Scientist: The target is a ComK family protein from Mycoplasmatota: MIQYIENTAEGSILYQEGAIIKLTISNLSYIKKKCIESLFTYDGYLKAIHKKLGFRYKVPVYIDDVTLMIPTKRVRDYDNIWINYASICELIEGLEGTDIIFYGNRQIHLKNSYQTLKKQIDELERIRFIKVKHFHS

The starting minibinder has 81 residues: SEEVSRAMREVNKRARPKLKAAIRAGASKEEFEAVVRAEFAGRWERFKAEGHSEEDLADFPKRRRRYEQSLLSAIERHHAQ

Predicted structure:
Amino acid sequence: MIQYIENTAEGSILYQEGAIIKLTISNLSYIKKKCIESLFTYDGYLKAIHKKLGFRYKVPVYIDDVTLMIPTKRVRDYDNIWINYASICELIEGLEGTDIIFYGNRQIHLKNSYQTLKKQIDELERIRFIKVKHFHS
Amino acid sequence: SEEVSRAMREVNKRARPKLKAAIRAGASKEEFEAVVRAEFAGRWERFKAEGHSEEDLADFPKRRRRYEQSLLSAIERHHAQ
């Protein structure tokens, strides 16, 4: 299960529980590839989310039930990190920013406020709810 | 469990302003650590007395260690600047 993806000079690094995988593509390109594997385009997804829900900034991406990706910065930013909500064991509000503990005990610290991350999680849950309702209707 | 999660958020919310004030006042790492430990120890004693399940009693110390480490890491980051 994906934990998070950060960019490098040579592409990106994909962190999984028990594995670290070097990729030759950017983290955004990897997300776009995962979207295609689930039979949708990233750009089409963003247009639909904006029209349906009004979300425009750091939009969470629901790819499948185990791949629920939240960008920590603008997706075009080199220092953006994509975090998989499905792999988060604990989200802890710090004195400054937020600590994320993944299943398997890998931990990262973000300067993002806890409140901002919770808002993105709420957005992701709203997207999930709409997709589940549509799928079963 | 939700009871343990609620207890963790309560302590964390209560401790954060005290810890921020301690940093502004130039507290030592030892003074900072003492505040963190005291807040979680106090809540643990009350949690034990509140009649929670054995699962929750086992979970509380695991969750406590994560929250304490998060707060203690903040003073380390502050001193590294």

Where do they meet?

Colleague: Mainly along target strands bearing Glu90, Ile92, Glu93, Asp99, Ile101 and His109, and the loop from Gly94 to Glu96. The binder's first helix engages Glu93 and Leu95, its second reaches Leu95, and its third lies across the strands. All structures and outcomes here are computed predictions, not measurements.

Scientist: By your best estimate, do K20R, R66K and R77N together strengthen, weaken or preserve binding?

Colleague: They greatly weaken it, by this estimate. Binder Arg20 adds a hydrogen bond to target Leu95's backbone, but Lys66 trades the Glu90 salt bridge for a hydrogen bond to Asn105, and the shorter Asn77 loses His109. Either loss could matter. The starting design remains our template, the best so far.

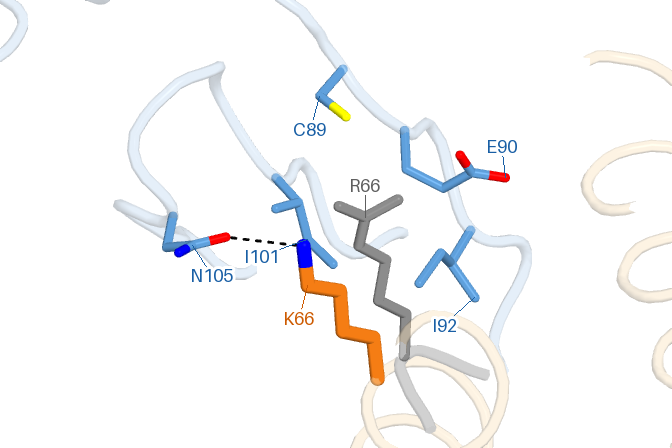
R66K near target Glu90, Ile101 and Asn105, with the old side chain gray, the new orange and target residues blue. Each close-up shows one of several predicted models, with close polar atoms joined by dashes; the text goes by what most predictions agree on, which may be fewer bonds.

Scientist: Does the P17R, K29R, R46E, Y67R variant bind more tightly or loosely than the template?

Colleague: Far more loosely, as predicted. Only binder position 67 touches the target, where arginine replaces tyrosine's hydrogen bond and packing against Glu90 with a salt bridge. Arg16, Lys20 and Phe32 also leave target Leu95. The ring may be missed, though it isn't tested alone.

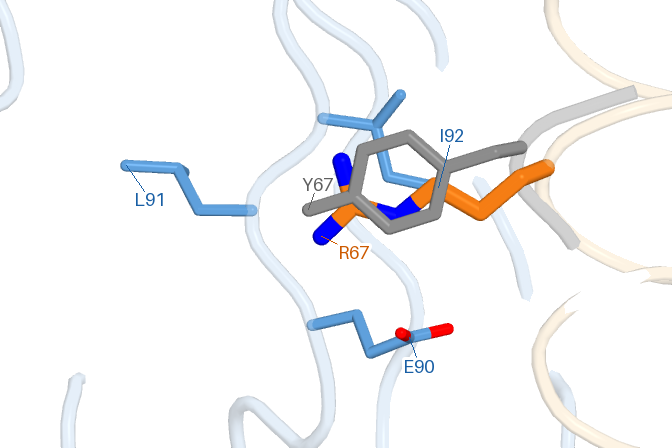
Y67R beside target Glu90 and Ile92.

Scientist: Do R63K, A74I and R77V reduce affinity?

Colleague: Yes, predicted affinity falls sharply, and no reliable pose emerges. In the template, these third-helix positions meet target Glu90, Leu95 and His109, respectively. Isoleucine may crowd the loop, and valine cannot supply arginine's hydrogen bond.

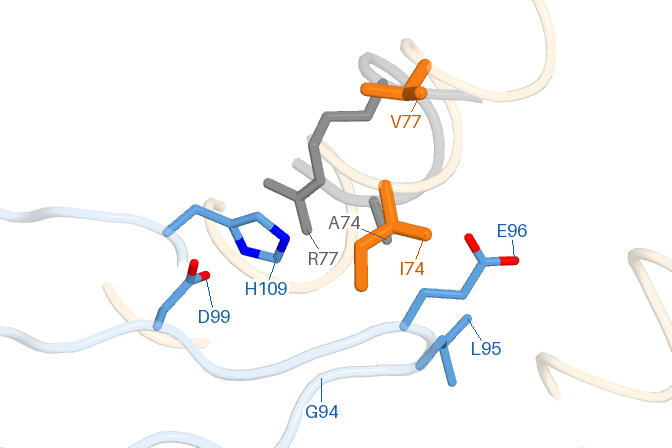
A74I and R77V near target Leu95, Asp99 and His109.

Scientist: Does the L19Q, I23V, R63L, R77P variant gain or lose affinity?

Colleague: It loses much of its predicted affinity, and its placement is uncertain. Glutamine makes a hydrophobic partner of target Leu95 polar, leucine cannot form the Glu90 salt bridge, and proline may distort the helix facing His109.

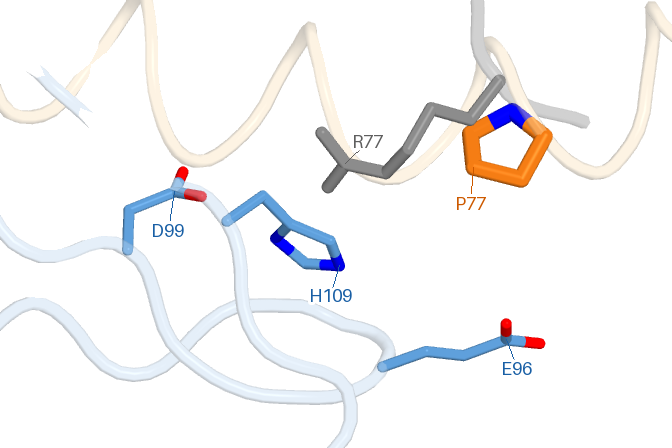
R77P overlaid on the template's pose, near target Asp99 and His109.

Scientist: What would you expect from P17E, R63K, R66I and Y67W?

Colleague: Expect stronger binding, probably. Binder Lys63 keeps the salt bridge to target Glu90, while Ile66 gives up its own but still rests against Ile101. Trp67 preserves tyrosine's contacts with a broader ring, which may cover the strand better. Glu17 makes no lasting contact. Elsewhere, binder Gln81 gains a hydrogen bond to Glu96, while Arg16, Lys20 and Phe32 again leave Leu95, so that loss seems tolerable. This becomes the template.

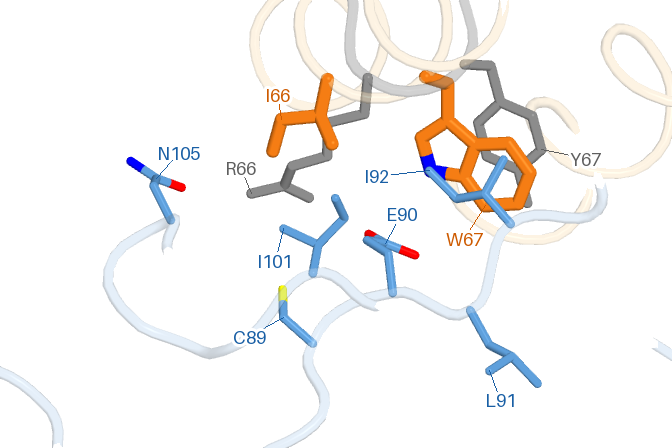
Y67W and R66I beside target Glu90, Ile92 and Ile101.

Scientist: What is the expected outcome of K20R, I23M and V35I?

Colleague: Likely improved, and all three carry forward. Binder Met23 reaches target Leu95, which isoleucine did not steadily touch, plausibly burying more hydrophobic surface. Arg20 grazes the loop, Ile35 stays off the interface, and Arg16 loses its hydrogen bond to target Gly94's backbone.

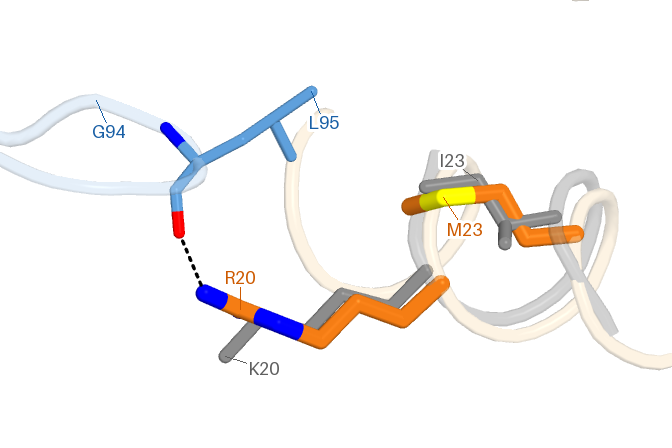
I23M and K20R beside target Gly94 and Leu95.

Scientist: Would R16G, L19I, S70D and A74T strengthen, weaken or preserve binding?

Colleague: Weaken it severely, by this estimate, with no dependable pose. Glycine removes the salt bridge to target Glu93, and aspartate would put a negative charge where serine bonds to Asp99. The other swaps reshape side chains touching Leu95.

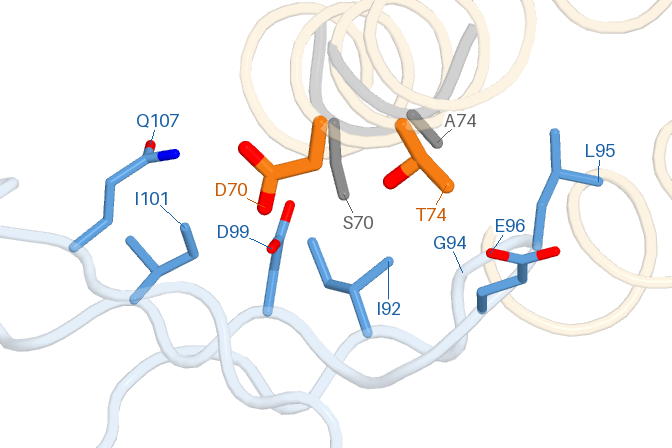
S70D and A74T overlaid on the template's pose, near target Leu95 and Asp99.

Scientist: Is binding tighter or looser with W67M, S70R and R77N?

Colleague: Much looser, in the prediction. The pose is unresolved, but methionine lacks tryptophan's hydrogen-bond donor for target Glu90, arginine may not fit serine's space, and asparagine cannot keep the salt bridge that binder Arg77 now makes with Asp99.

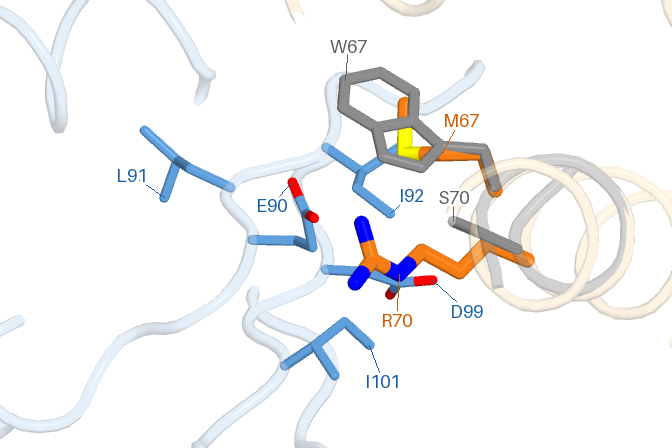
S70R and W67M overlaid on the template's pose, near target Glu90, Ile92 and Asp99.

Scientist: Do F32D, D59S, I66R and W67R reduce affinity?

Colleague: Yes, modelled affinity decreases. Both new arginines form salt bridges with target Glu90, and contact with Leu95 grows, but binder Ser70 leaves Ile92 and Arg77 loses its Asp99 salt bridge. Positions 32 and 59 remain off the interface. Extra charge pairing may not make up for the ring.

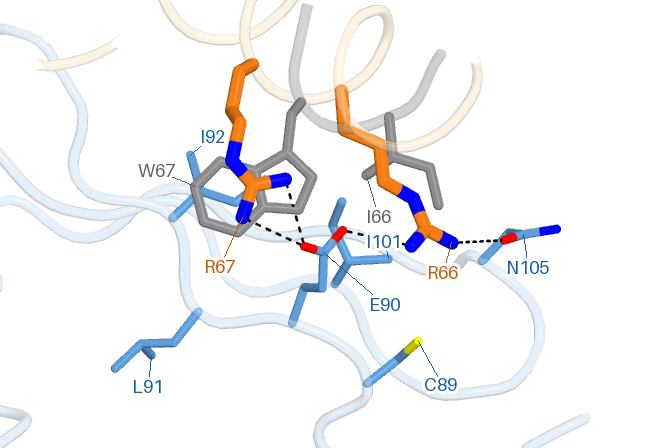
I66R and W67R near target Glu90, Ile92 and Asn105.

Scientist: Is affinity gained or lost with N12E, R20Y, I66G and A74S?

Colleague: Lost, by a wide predicted margin, and the binder cannot be placed reliably. Binder Asn12 bonds to target Glu93's backbone, where glutamate could meet charge repulsion. Glycine removes the side chain touching Ile101, while the other swaps alter Leu95's neighbours.

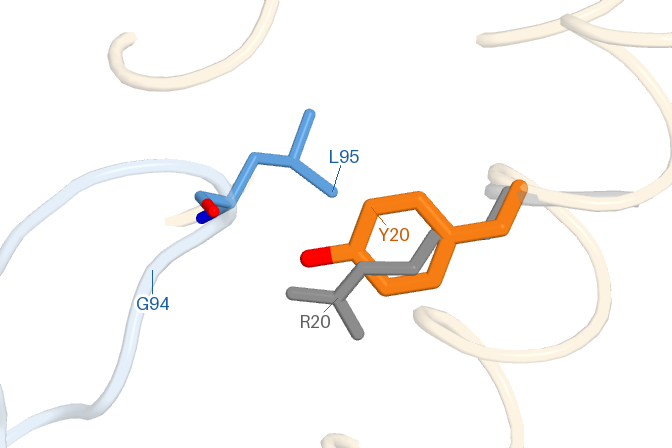
R20Y overlaid on the template's pose, beside target Gly94 and Leu95.

Scientist: What should I expect from L19A, S70F, A74G and R77M?

Colleague: Expect far weaker binding, likely, with no trustworthy pose. Two side chains against target Leu95 shrink, bulky phenylalanine replaces the serine bonding to Asp99, and methionine cannot reproduce arginine's polar contacts with Asp99 and His109. The blame can't be apportioned.

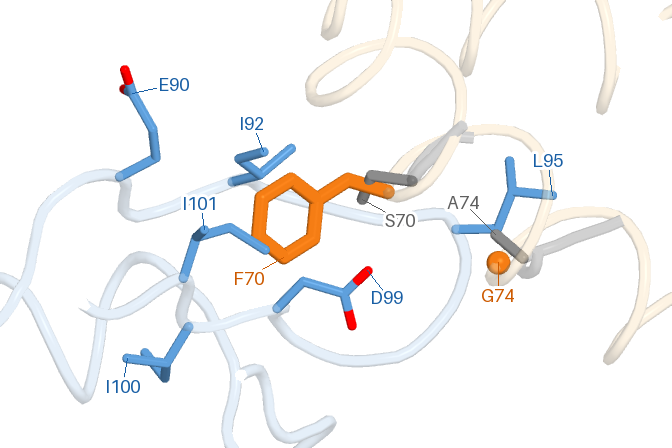
S70F and A74G overlaid on the template's pose, near target Ile92, Leu95 and Asp99.

Scientist: How is the L19F, K63E, W67F variant expected to compare?

Colleague: Likely badly impaired, with its position unsettled. Glutamate would face target Glu90 with a like charge, and Phe67 keeps a ring but cannot donate the hydrogen bond. Binder Phe19 may also crowd Leu95.

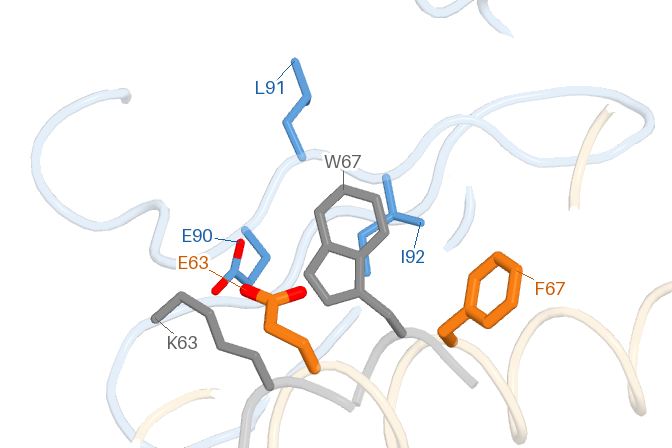
W67F and K63E overlaid on the template's pose, beside target Glu90 and Ile92.

Scientist: What's your estimate for W67S, S70H and Q81N: stronger, weaker or preserved binding?

Colleague: Far weaker, by this estimate. Lacking a credible pose, I infer that serine leaves target Glu90 and Ile92 less covered, and that histidine fits poorly beside Asp99. The template's Gln81 only brushes Glu96.

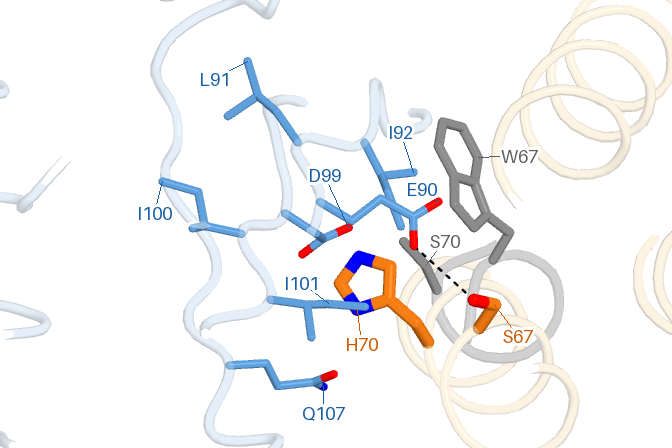
S70H and W67S near target Glu90, Ile92 and Asp99.

Scientist: Do K62I, I66R and S73N reduce affinity?

Colleague: No, predicted affinity seems steady, and the template stays. Binder Arg66 retains target Ile101 while adding a Glu90 salt bridge and an Asn105 hydrogen bond. Asn73 skims Gln107, Arg16 regains Leu95, and Ile62 has no steady partner. The cost of stripping water from polar groups may offset the new bonds.

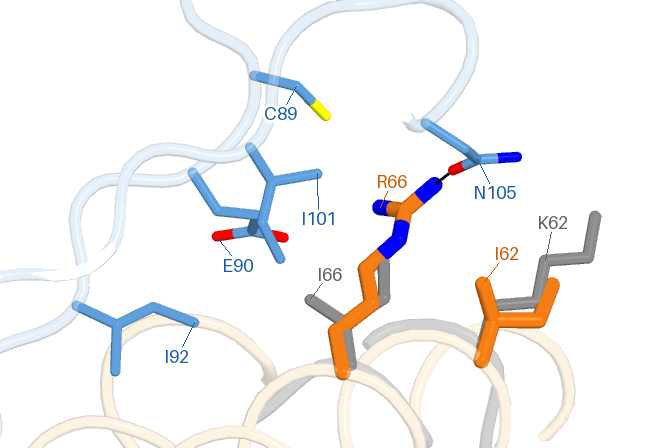
I66R and K62I with target Glu90, Ile101 and Asn105.

Scientist: Does the N12Y, R16K, R20L, I66E variant gain or lose affinity?

Colleague: It is predicted to lose a great deal, and no clear pose emerges. Both binder residues holding target Glu93 change together, as does one beside the loop. Glutamate replaces a hydrophobic contact with Ile101 and may repel nearby Glu90.

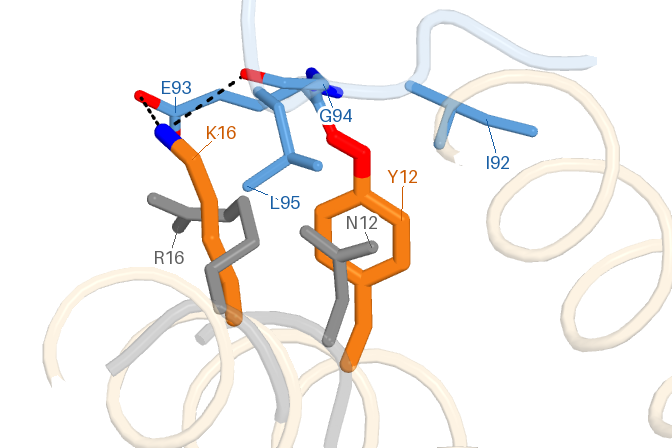
R16K and N12Y beside target Glu93, Gly94 and Leu95.

Scientist: What would you expect with D59E, A74G and H79M?

Colleague: Expect stronger binding, probably, making this the template. The contacts don't explain it: binder Gly74 touches target Leu95 less than alanine does, and positions 59 and 79 have no stable target contact before or after.

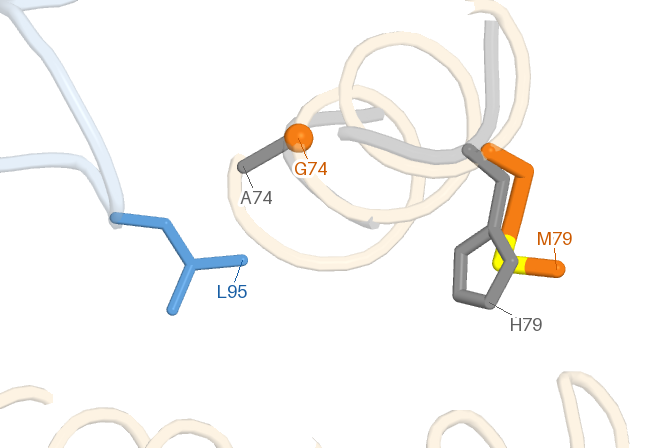
A74G and H79M with target Leu95.

Scientist: What is the expected outcome of R20K, G42A, W67R and G74A?

Colleague: Likely much impaired. Lysine loses the hydrogen bond that the template's Arg20 now makes to target Leu95's backbone, and Arg67 again exchanges ring contacts with Glu90 for a salt bridge. Ala74 regains Leu95 and Arg16 bonds to Gly94, apparently without compensating. Ala42 stays off the interface.

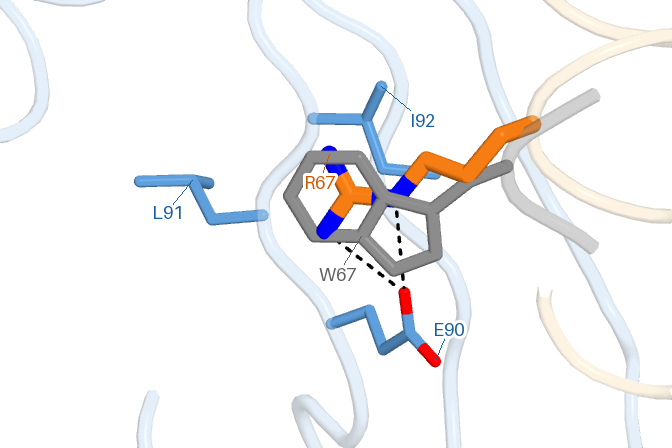
W67R beside target Glu90 and Ile92.

Scientist: Which design is best overall?

Colleague: The one carrying P17E, K20R, I23M, V35I, D59E, R63K, R66I, Y67W, A74G and H79M. It is predicted to bind far better than the start, with a confidently modelled interface: SEEVSRAMREVNKRAREKLRAAMRAGASKEEFEAIVRAEFAGRWERFKAEGHSEEDLAEFPKKRRIWEQSLLSGIERHMAQ

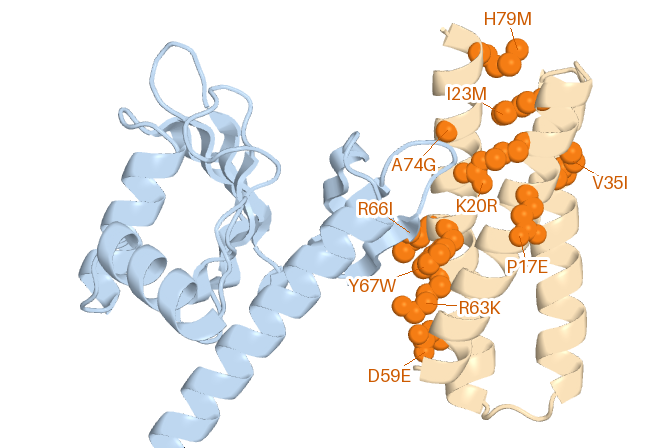
The final complex, with the target pale blue, the binder pale orange and side chains changed from the start as orange spheres.

Scientist: So what does this target want from a binder?

Colleague: The swaps come in groups, so individual roles are inferred. On the binder's first helix, the predictions favor Asn12 and Arg16 holding target Glu93, hydrophobic Leu19 and Met23 against Leu95, and Arg20 bonding to that loop's backbone.

On the third helix, they favor a positive residue at 63 for target Glu90, and an aromatic hydrogen-bond donor at 67 covering Glu90 and Ile92. Position 66 accepts isoleucine or arginine against Ile101. Small, polar Ser70 suits Asp99, and long, positive Arg77 reaches both Asp99 and His109.

They disfavor acidic side chains facing the target's carboxylates, bulk at 70 and replacing Arg77. Every variant with arginine at 67 also fares worse, despite its salt bridge.